A nanobody against 4a-hydroxytetrahydrobiopterin dehydratase

The surface that this nanobody covered was mostly helical and rich in charged side chains. It belonged to 4a-hydroxytetrahydrobiopterin dehydratase from Jeotgalibacillus. Every structure and outcome we will discuss was computed, and none was measured.

Here is the target: MMKLSNEQIEERLSTLINWEINEKGEIEKEFIFDSYLSGIDFSGKVGNEAENKAHHPEITIQFKKVIIRSKTHDSDGLTEKDFSLAHAVERLYDY

And here is the starting nanobody: QVQLAETGGGLVQPGGARTLSCAASESVSSLNVVGWYRQAPGKPRELVAEIIDGGWLVYGDSLKGRFTISRDNAANTVNLQMNNLAPEDTALYYCNADLWVGLKIYQYWGQGTQVTVSS

Here is the predicted structure of the unmutated complex.
């Protein structure tokens, strides 16, 4: 899996809503919920998608907020897999 | 609302090739994600290949370049070309799509088509 160029990253980010690159070079988005348990449920569904895609994000669960962070460790950067996961995560949030 | 119908499954010999086709009830160019997943008995469903936002391709790690996904807008299908098939490729293959309606994203699945590679 090849590390994406900065131009490719910008193109991929434009297909997502409010994802940004953090100081560690990960794509990152915060998701807000009406309850703590809704965030837990969301996090479990993200985990299932990660297993199906064989690509796993960092999931941080806070009070009524979940933060998803992804990069491809083996490539020391961002790959198409990071964005495939992000698209699946966005689908799950509309619950 | 979106119906997906897979064809092309069946029995194939090791080393063989097969093309799976997925017909959609909506224009495939209007779907945000279209792709293929597979599930062998007793194993979790895994991504085979997908096309995101009408253009860019993602493949599962285990395929080693043997599979190619494509979209045929004239036929309104999403096709999976599978080459050099091996017994580990035996699985039920599902077509999958995401459709945005306003701010909501809906996921649709076909019923699956069985590919069986003889040992």
């Amino acid at each position: 899996m090849m590390k994406l160029s900065n131009e490719q990253i910008e193109e991929r980010l434009s297909t997502l809503i409010n994802w940004e690159i953090n100081e560690k070079g990960e794509i990152e988005k915060e998701f807000i919920f009406d309850s703590y348990l809704s965030g837990i449920d969301f996090s479990g569904k993200v985990g299932n998608e990660a297993e199906n895609k064989a690509h796993h994000p960092e999931i941080t669960i806070q009070f009524k907020k979940v933060i998803i962070r992804s990069k491809t460790h083996d490539s020391d950067g961002l790959t198409e897999k990071d964005f495939s996961l992000a698209h699946a995560v966005e689908r799950l949030y509309d619950y | 609302q979106v119906q997906l119908a897979e064809t092309g499954g069946g029995l194939v010999q090791p080393g063989g090739a097969r093309t799976l086709s997925c017909a959609a009830s909506e224009s495939v160019s209007s779907l945000n994600v279209v792709g293929w997943y597979r599930q062998a008995p007793g194993k979790p469903r895994e991504l085979v290949a997908e096309i995101i936002d009408g253009g860019w391709l993602v493949y599962g790690d285990s395929l080693k370049g043997r599979f190619t996904i494509s979209r045929d807008n004239a036929a309104n299908t999403v096709n999976l070309q599978m080459n050099n098939l091996a017994p580990e490729d035996t699985a039920l293959y599902y077509c999958n799509a995401d459709l945005w309606v306003g701010l909501k994203i809906y996921q649709y699945w076909g019923q699956g088509t069985q590919v069986t590679v003889s040992s």

Residues are numbered sequentially along each chain, without an antibody numbering scheme. In the starting model, the binder's framework met target N52, K53 and K81. Its CDR2 reached from target K53, across the helix carrying S84 and H87, to R12 and T15, while its CDR3 gathered around target R91. Each candidate made one edit to the best design so far and was compared with it.

1. Let us begin with G55→D in the binder's CDR2, where glycine had no stable contact with the target. The edit was expected to help, and it was kept. The aspartate had no lasting partner either, although a salt bridge appeared elsewhere, between binder K104 and target D94. The effect may have been indirect, since the local contacts did not explain it.

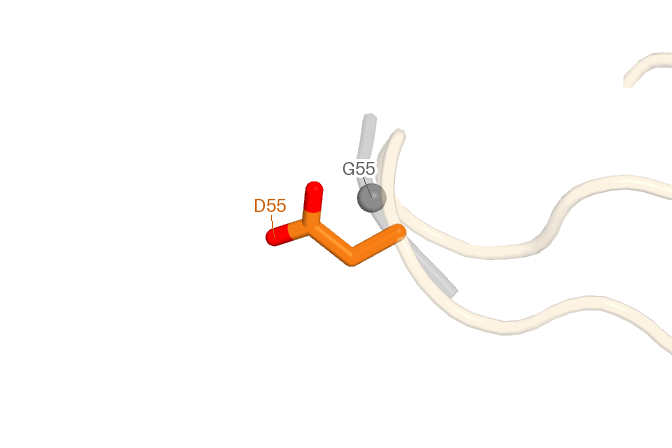
The G55→D site, with no target residue near enough to draw; close-ups show the old side chain in gray, the new one in orange and target residues in blue. These views use one predicted model apiece and draw its polar contacts as dashes; some don't hold up in repeat predictions, and the text doesn't count them.

2. Over in CDR3, binder D98 lay against target R91 and formed a salt bridge with it. The edit here, D98→Y, was expected to hurt badly and was dropped. The candidate could not be placed reliably on the target. Plausibly, trading a small negative group for a bulky neutral ring removed an anchor.

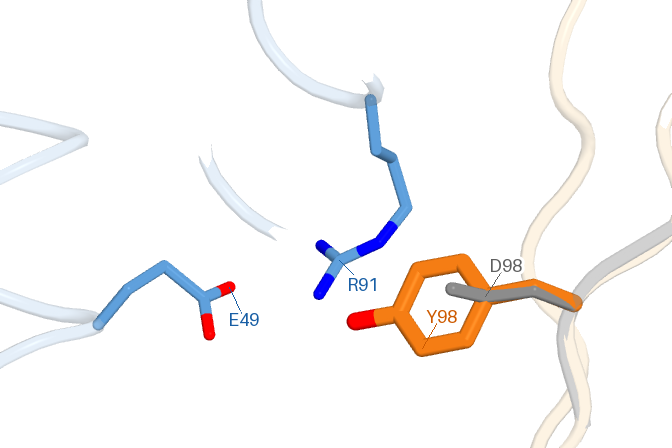
D98→Y, overlaid on the earlier design's pose, with target E49 and R91.

3. What about D98→S, which replaced the same partner of target R91 with a small polar residue? This was expected to hurt, so aspartate stayed. Serine still touched R91 and hydrogen-bonded to it, while binder W56 lost contact with target E80. A neutral hydrogen bond was apparently only a partial substitute for the charge pair.

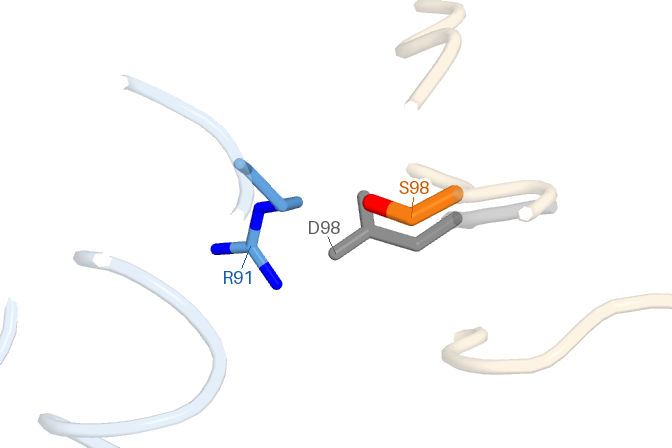
D98→S beside target R91.

4. Back in CDR2, W56→F changed a tryptophan that rested on target R12, T15, E80 and F83. The smaller ring was expected to help, and it joined D55 in the best design so far. Of those partners, phenylalanine retained only R12, so broader contact was not the explanation. Perhaps a compact aromatic ring fitted this spot more comfortably.

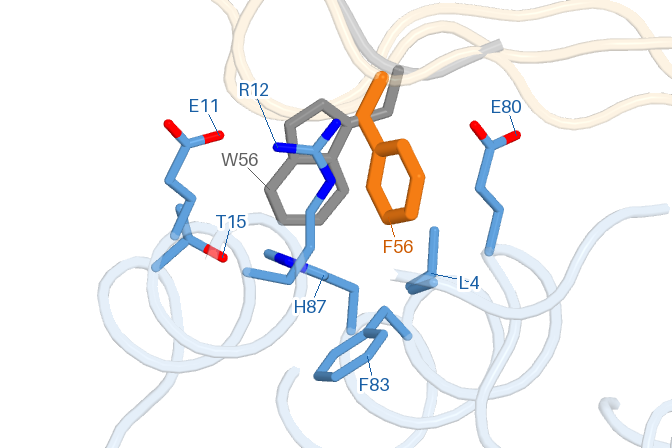
W56→F among target residues including R12, T15, E80 and F83.

5. Binder Q107, in CDR3, leaned on target R91 and shared a hydrogen bond with it. The candidate carried Q107→L, an edit expected to hurt severely, and it was set aside. Leucine only grazed R91, and the bridge from binder K104 to target D94 disappeared. We can infer that the polar amide mattered, since leucine offers arginine no hydrogen-bond acceptor.

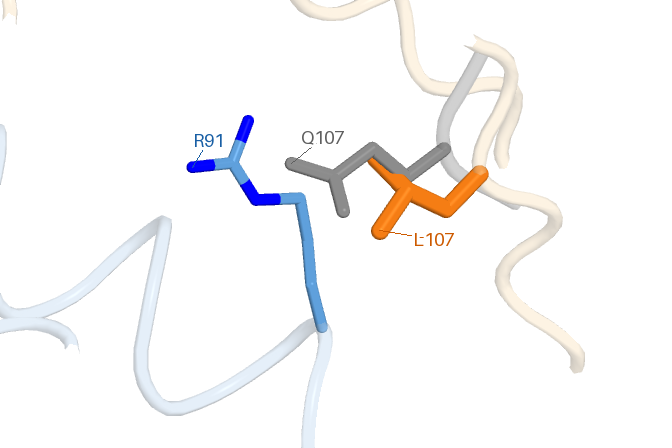
Q107→L next to target R91.

6. With F56→L, a branched side chain replaced the binder's ring lying against target R12. Leucine was expected to hurt a great deal, and phenylalanine remained. No dependable model of the complex emerged. Hydrophobic character alone seemed insufficient, perhaps because a flat ring can lie along an arginine in a way that leucine cannot.

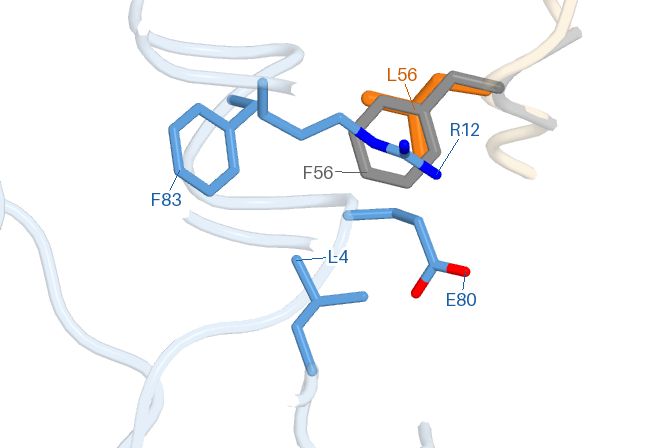
F56→L with target L4, R12, E80 and F83.

7. The edit F56→D exchanged that ring on target R12 for a negative charge. Would the arginine welcome it? The change was expected to hurt heavily and was discarded. With the binding arrangement uncertain, we can only suggest that a short carboxylate could not replace the ring's surface, and that nearby target E80 may have repelled it.

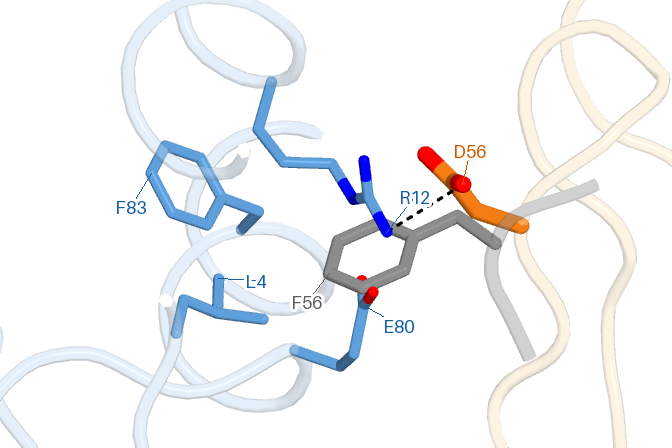
F56→D with target L4, R12, E80 and F83.

8. Elsewhere in CDR2, binder D53 touched target T15 and hydrogen-bonded to it. Here the edit was D53→P. It was expected to help greatly, and was carried forward with D55 and F56. Proline gave up the hydrogen bond but settled against both T15 and H87. Binder I52 gained contact with target F83, and binder V58 with target K81, while binder L103 and I105 lost touch with target Y95 and E90, respectively. Proline restricts the backbone, so it may have held CDR2 in a shape that matched these helices.

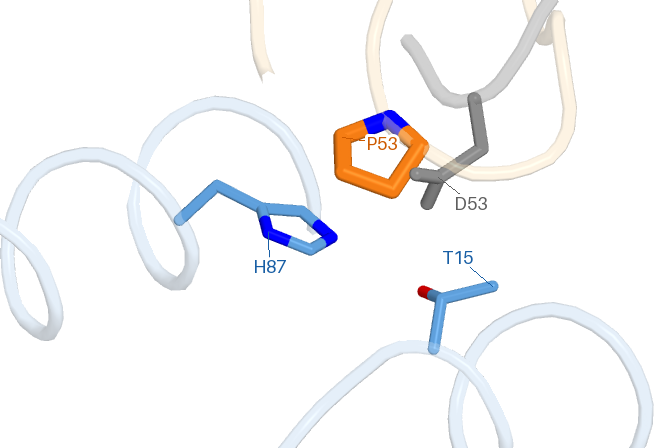
D53→P beside target T15 and H87.

9. Now consider E50→R, a charge reversal at a CDR2 glutamate that formed a salt bridge with target K53 and a hydrogen bond with target S84. The reversal was expected to hurt sharply, and E50 was retained. The candidate had no trustworthy placement. A long positive side chain facing a lysine would probably have turned attraction into repulsion.

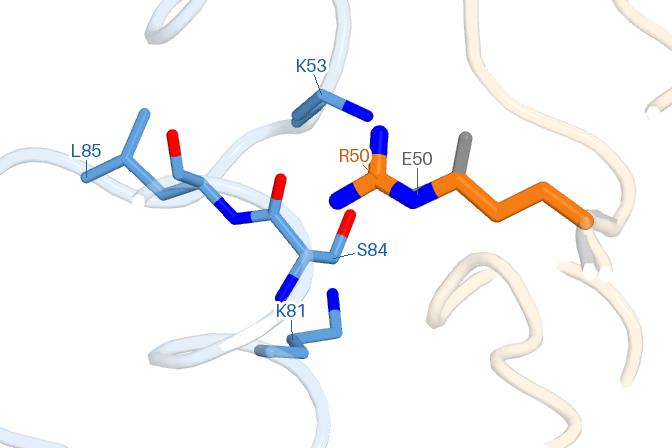
E50→R, overlaid on the earlier design's pose, with target K53, K81, S84 and L85.

10. In the best design so far, binder F56 now touched target E11 as well as R12, and F56→Y added a hydroxyl to its ring. This was expected to make little difference, so phenylalanine stayed. Tyrosine held on to R12, though not E11. That suggested the ring supplied what was needed, with no net benefit from the hydroxyl.

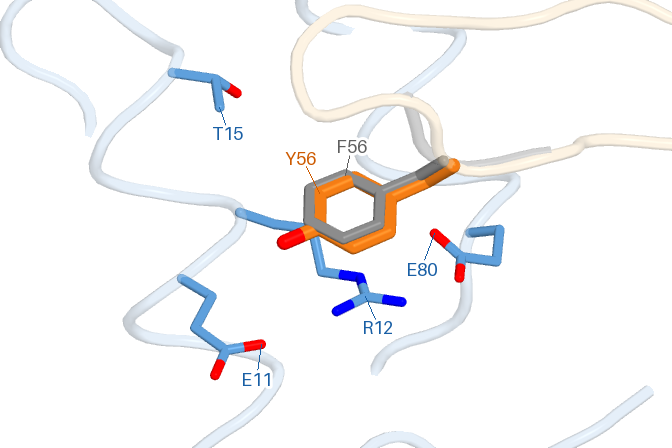
F56→Y with target E11, R12, T15 and E80.

11. In CDR3, I105→L moved the branch point of a side chain resting on target R91. The edit was expected neither to help nor to hurt appreciably, and it was not adopted. Leucine rested on R91 too. Either shape seemed able to provide a nonpolar surface for the arginine.

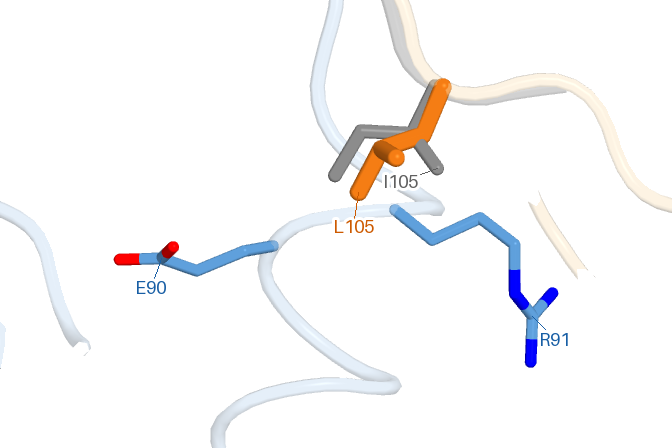
I105→L near target E90 and R91.

12. The candidate with F56→E put a flexible acid where the binder's ring had met target E11 and R12. Glutamate was expected to hurt substantially and was left behind. The complex could not be modelled with confidence. As with aspartate, losing the ring was a likely cause, possibly compounded by the target's acidic E11 and E80.

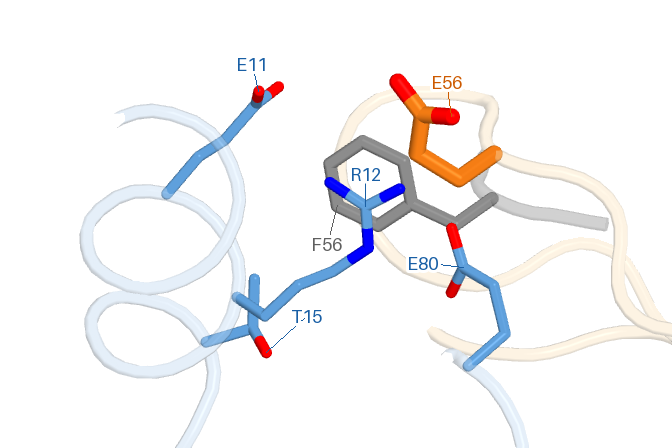
F56→E with target E11, R12, T15 and E80.

13. Binder P53 sat against target T15 and H87, and P53→L offered them a larger nonpolar side chain. The swap was expected to hurt badly, so proline remained. Leucine kept T15 but lost H87. Also gone were the contacts of binder I52 and V58 with target F83 and K81, and the bridge from binder K104 to target D94. Such scattered losses fitted the idea that proline contributed loop shape as well as surface.

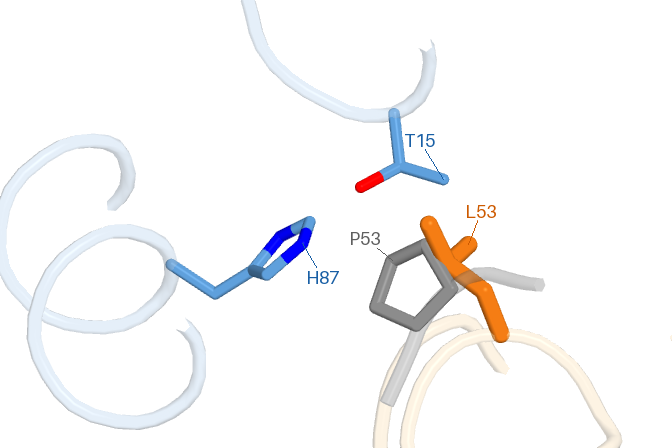
P53→L beside target T15 and H87.

14. With E50→V, a short nonpolar residue replaced the binder's link to target K53 and S84. This edit was expected to hurt greatly and was not kept. No convincing bound arrangement was found. Because valine brings no repelling charge, losing the glutamate's salt bridge and hydrogen bond was probably damaging enough by itself.

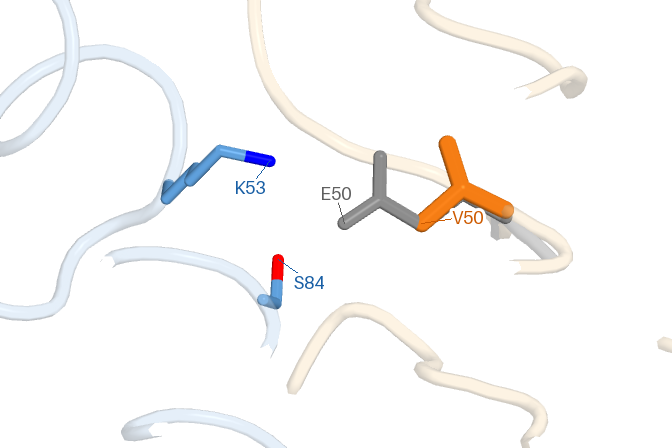
E50→V, overlaid on the earlier design's pose, with target K53 and S84.

15. Binder G54 only brushed target T15, and G54→E gave this CDR2 position a side chain. The addition was expected to hurt severely, leaving glycine in place. Glutamate did lie against T15, but binder V58 lost target K81 and binder K104 lost its bridge to target D94. The loop may have needed glycine's small size or backbone freedom.

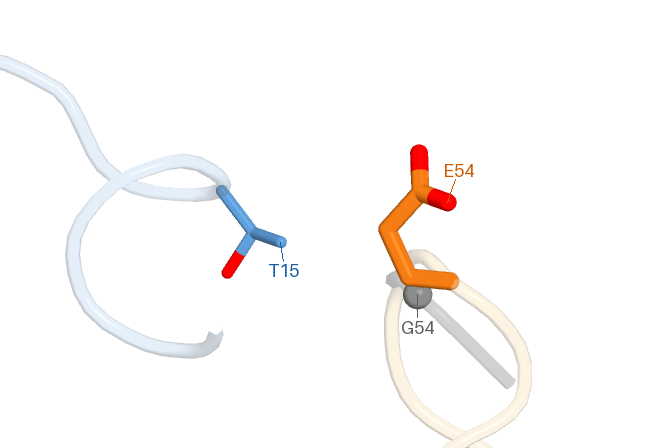
G54→E next to target T15.

16. The edit D98→G removed the CDR3 side chain that touched target R91 and paired with its charge. It was expected to hurt a great deal, and D98 stayed. Glycine made no lasting target contact. Binder V33 picked up target R91 and binder K104 gained packing against target D94, but binder P53 lost target T15, and binder V58 lost target E80 and K81. Without its charge pair, the nanobody seems to have shifted at the expense of CDR2.

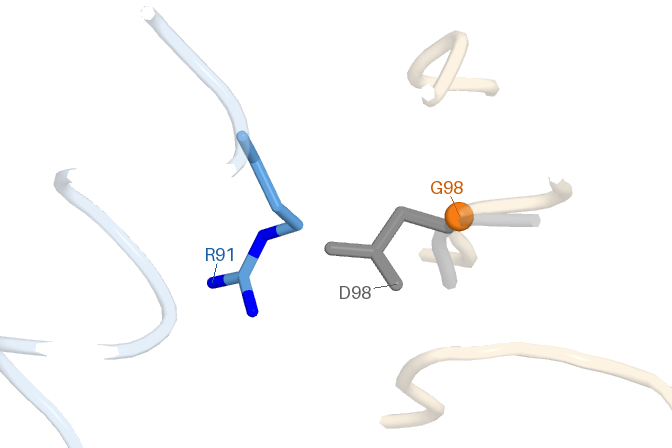
D98→G beside target R91.

That brings us to the best design overall, which combined G55→D, W56→F and D53→P and was predicted to bind far better than the starting nanobody.

Its sequence was: QVQLAETGGGLVQPGGARTLSCAASESVSSLNVVGWYRQAPGKPRELVAEIIPGDFLVYGDSLKGRFTISRDNAANTVNLQMNNLAPEDTALYYCNADLWVGLKIYQYWGQGTQVTVSS

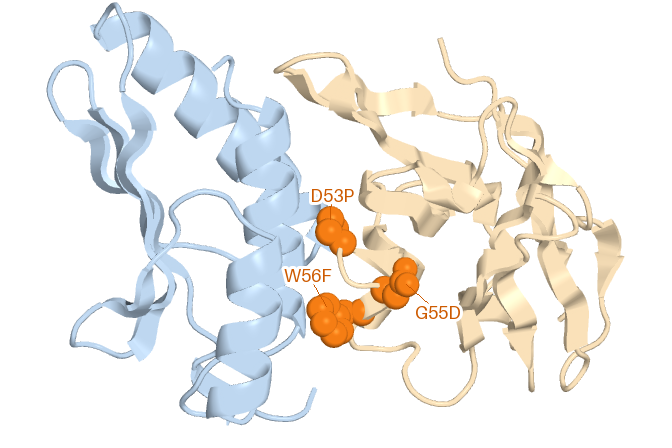
The whole final complex, with the target in pale blue, the binder in pale orange and the side chains that differ from the start as orange spheres.

So what did this target want from a binder? The predictions favored two acidic anchors: binder E50 facing target K53 and S84, and binder D98 facing target R91. Around that arginine they also favored a hydrogen-bonding glutamine at binder position 107, and accepted either isoleucine or leucine at 105. Binder Y37, L47 and D61 held the framework against target N52, K53 and K81, while binder I52, V58, W100 and K104 added further contacts, though none of these positions was edited.

In the binder's CDR2, the predictions favored proline at 53 against target T15 and H87, glycine at 54, aspartate over glycine at 55, and a single aromatic ring, phenylalanine or tyrosine, at 56 against target R12. They argued against removing either anchor's negative charge, putting leucine at 53 or 107, adding glutamate at 54, or trading the ring at 56 for leucine or an acid.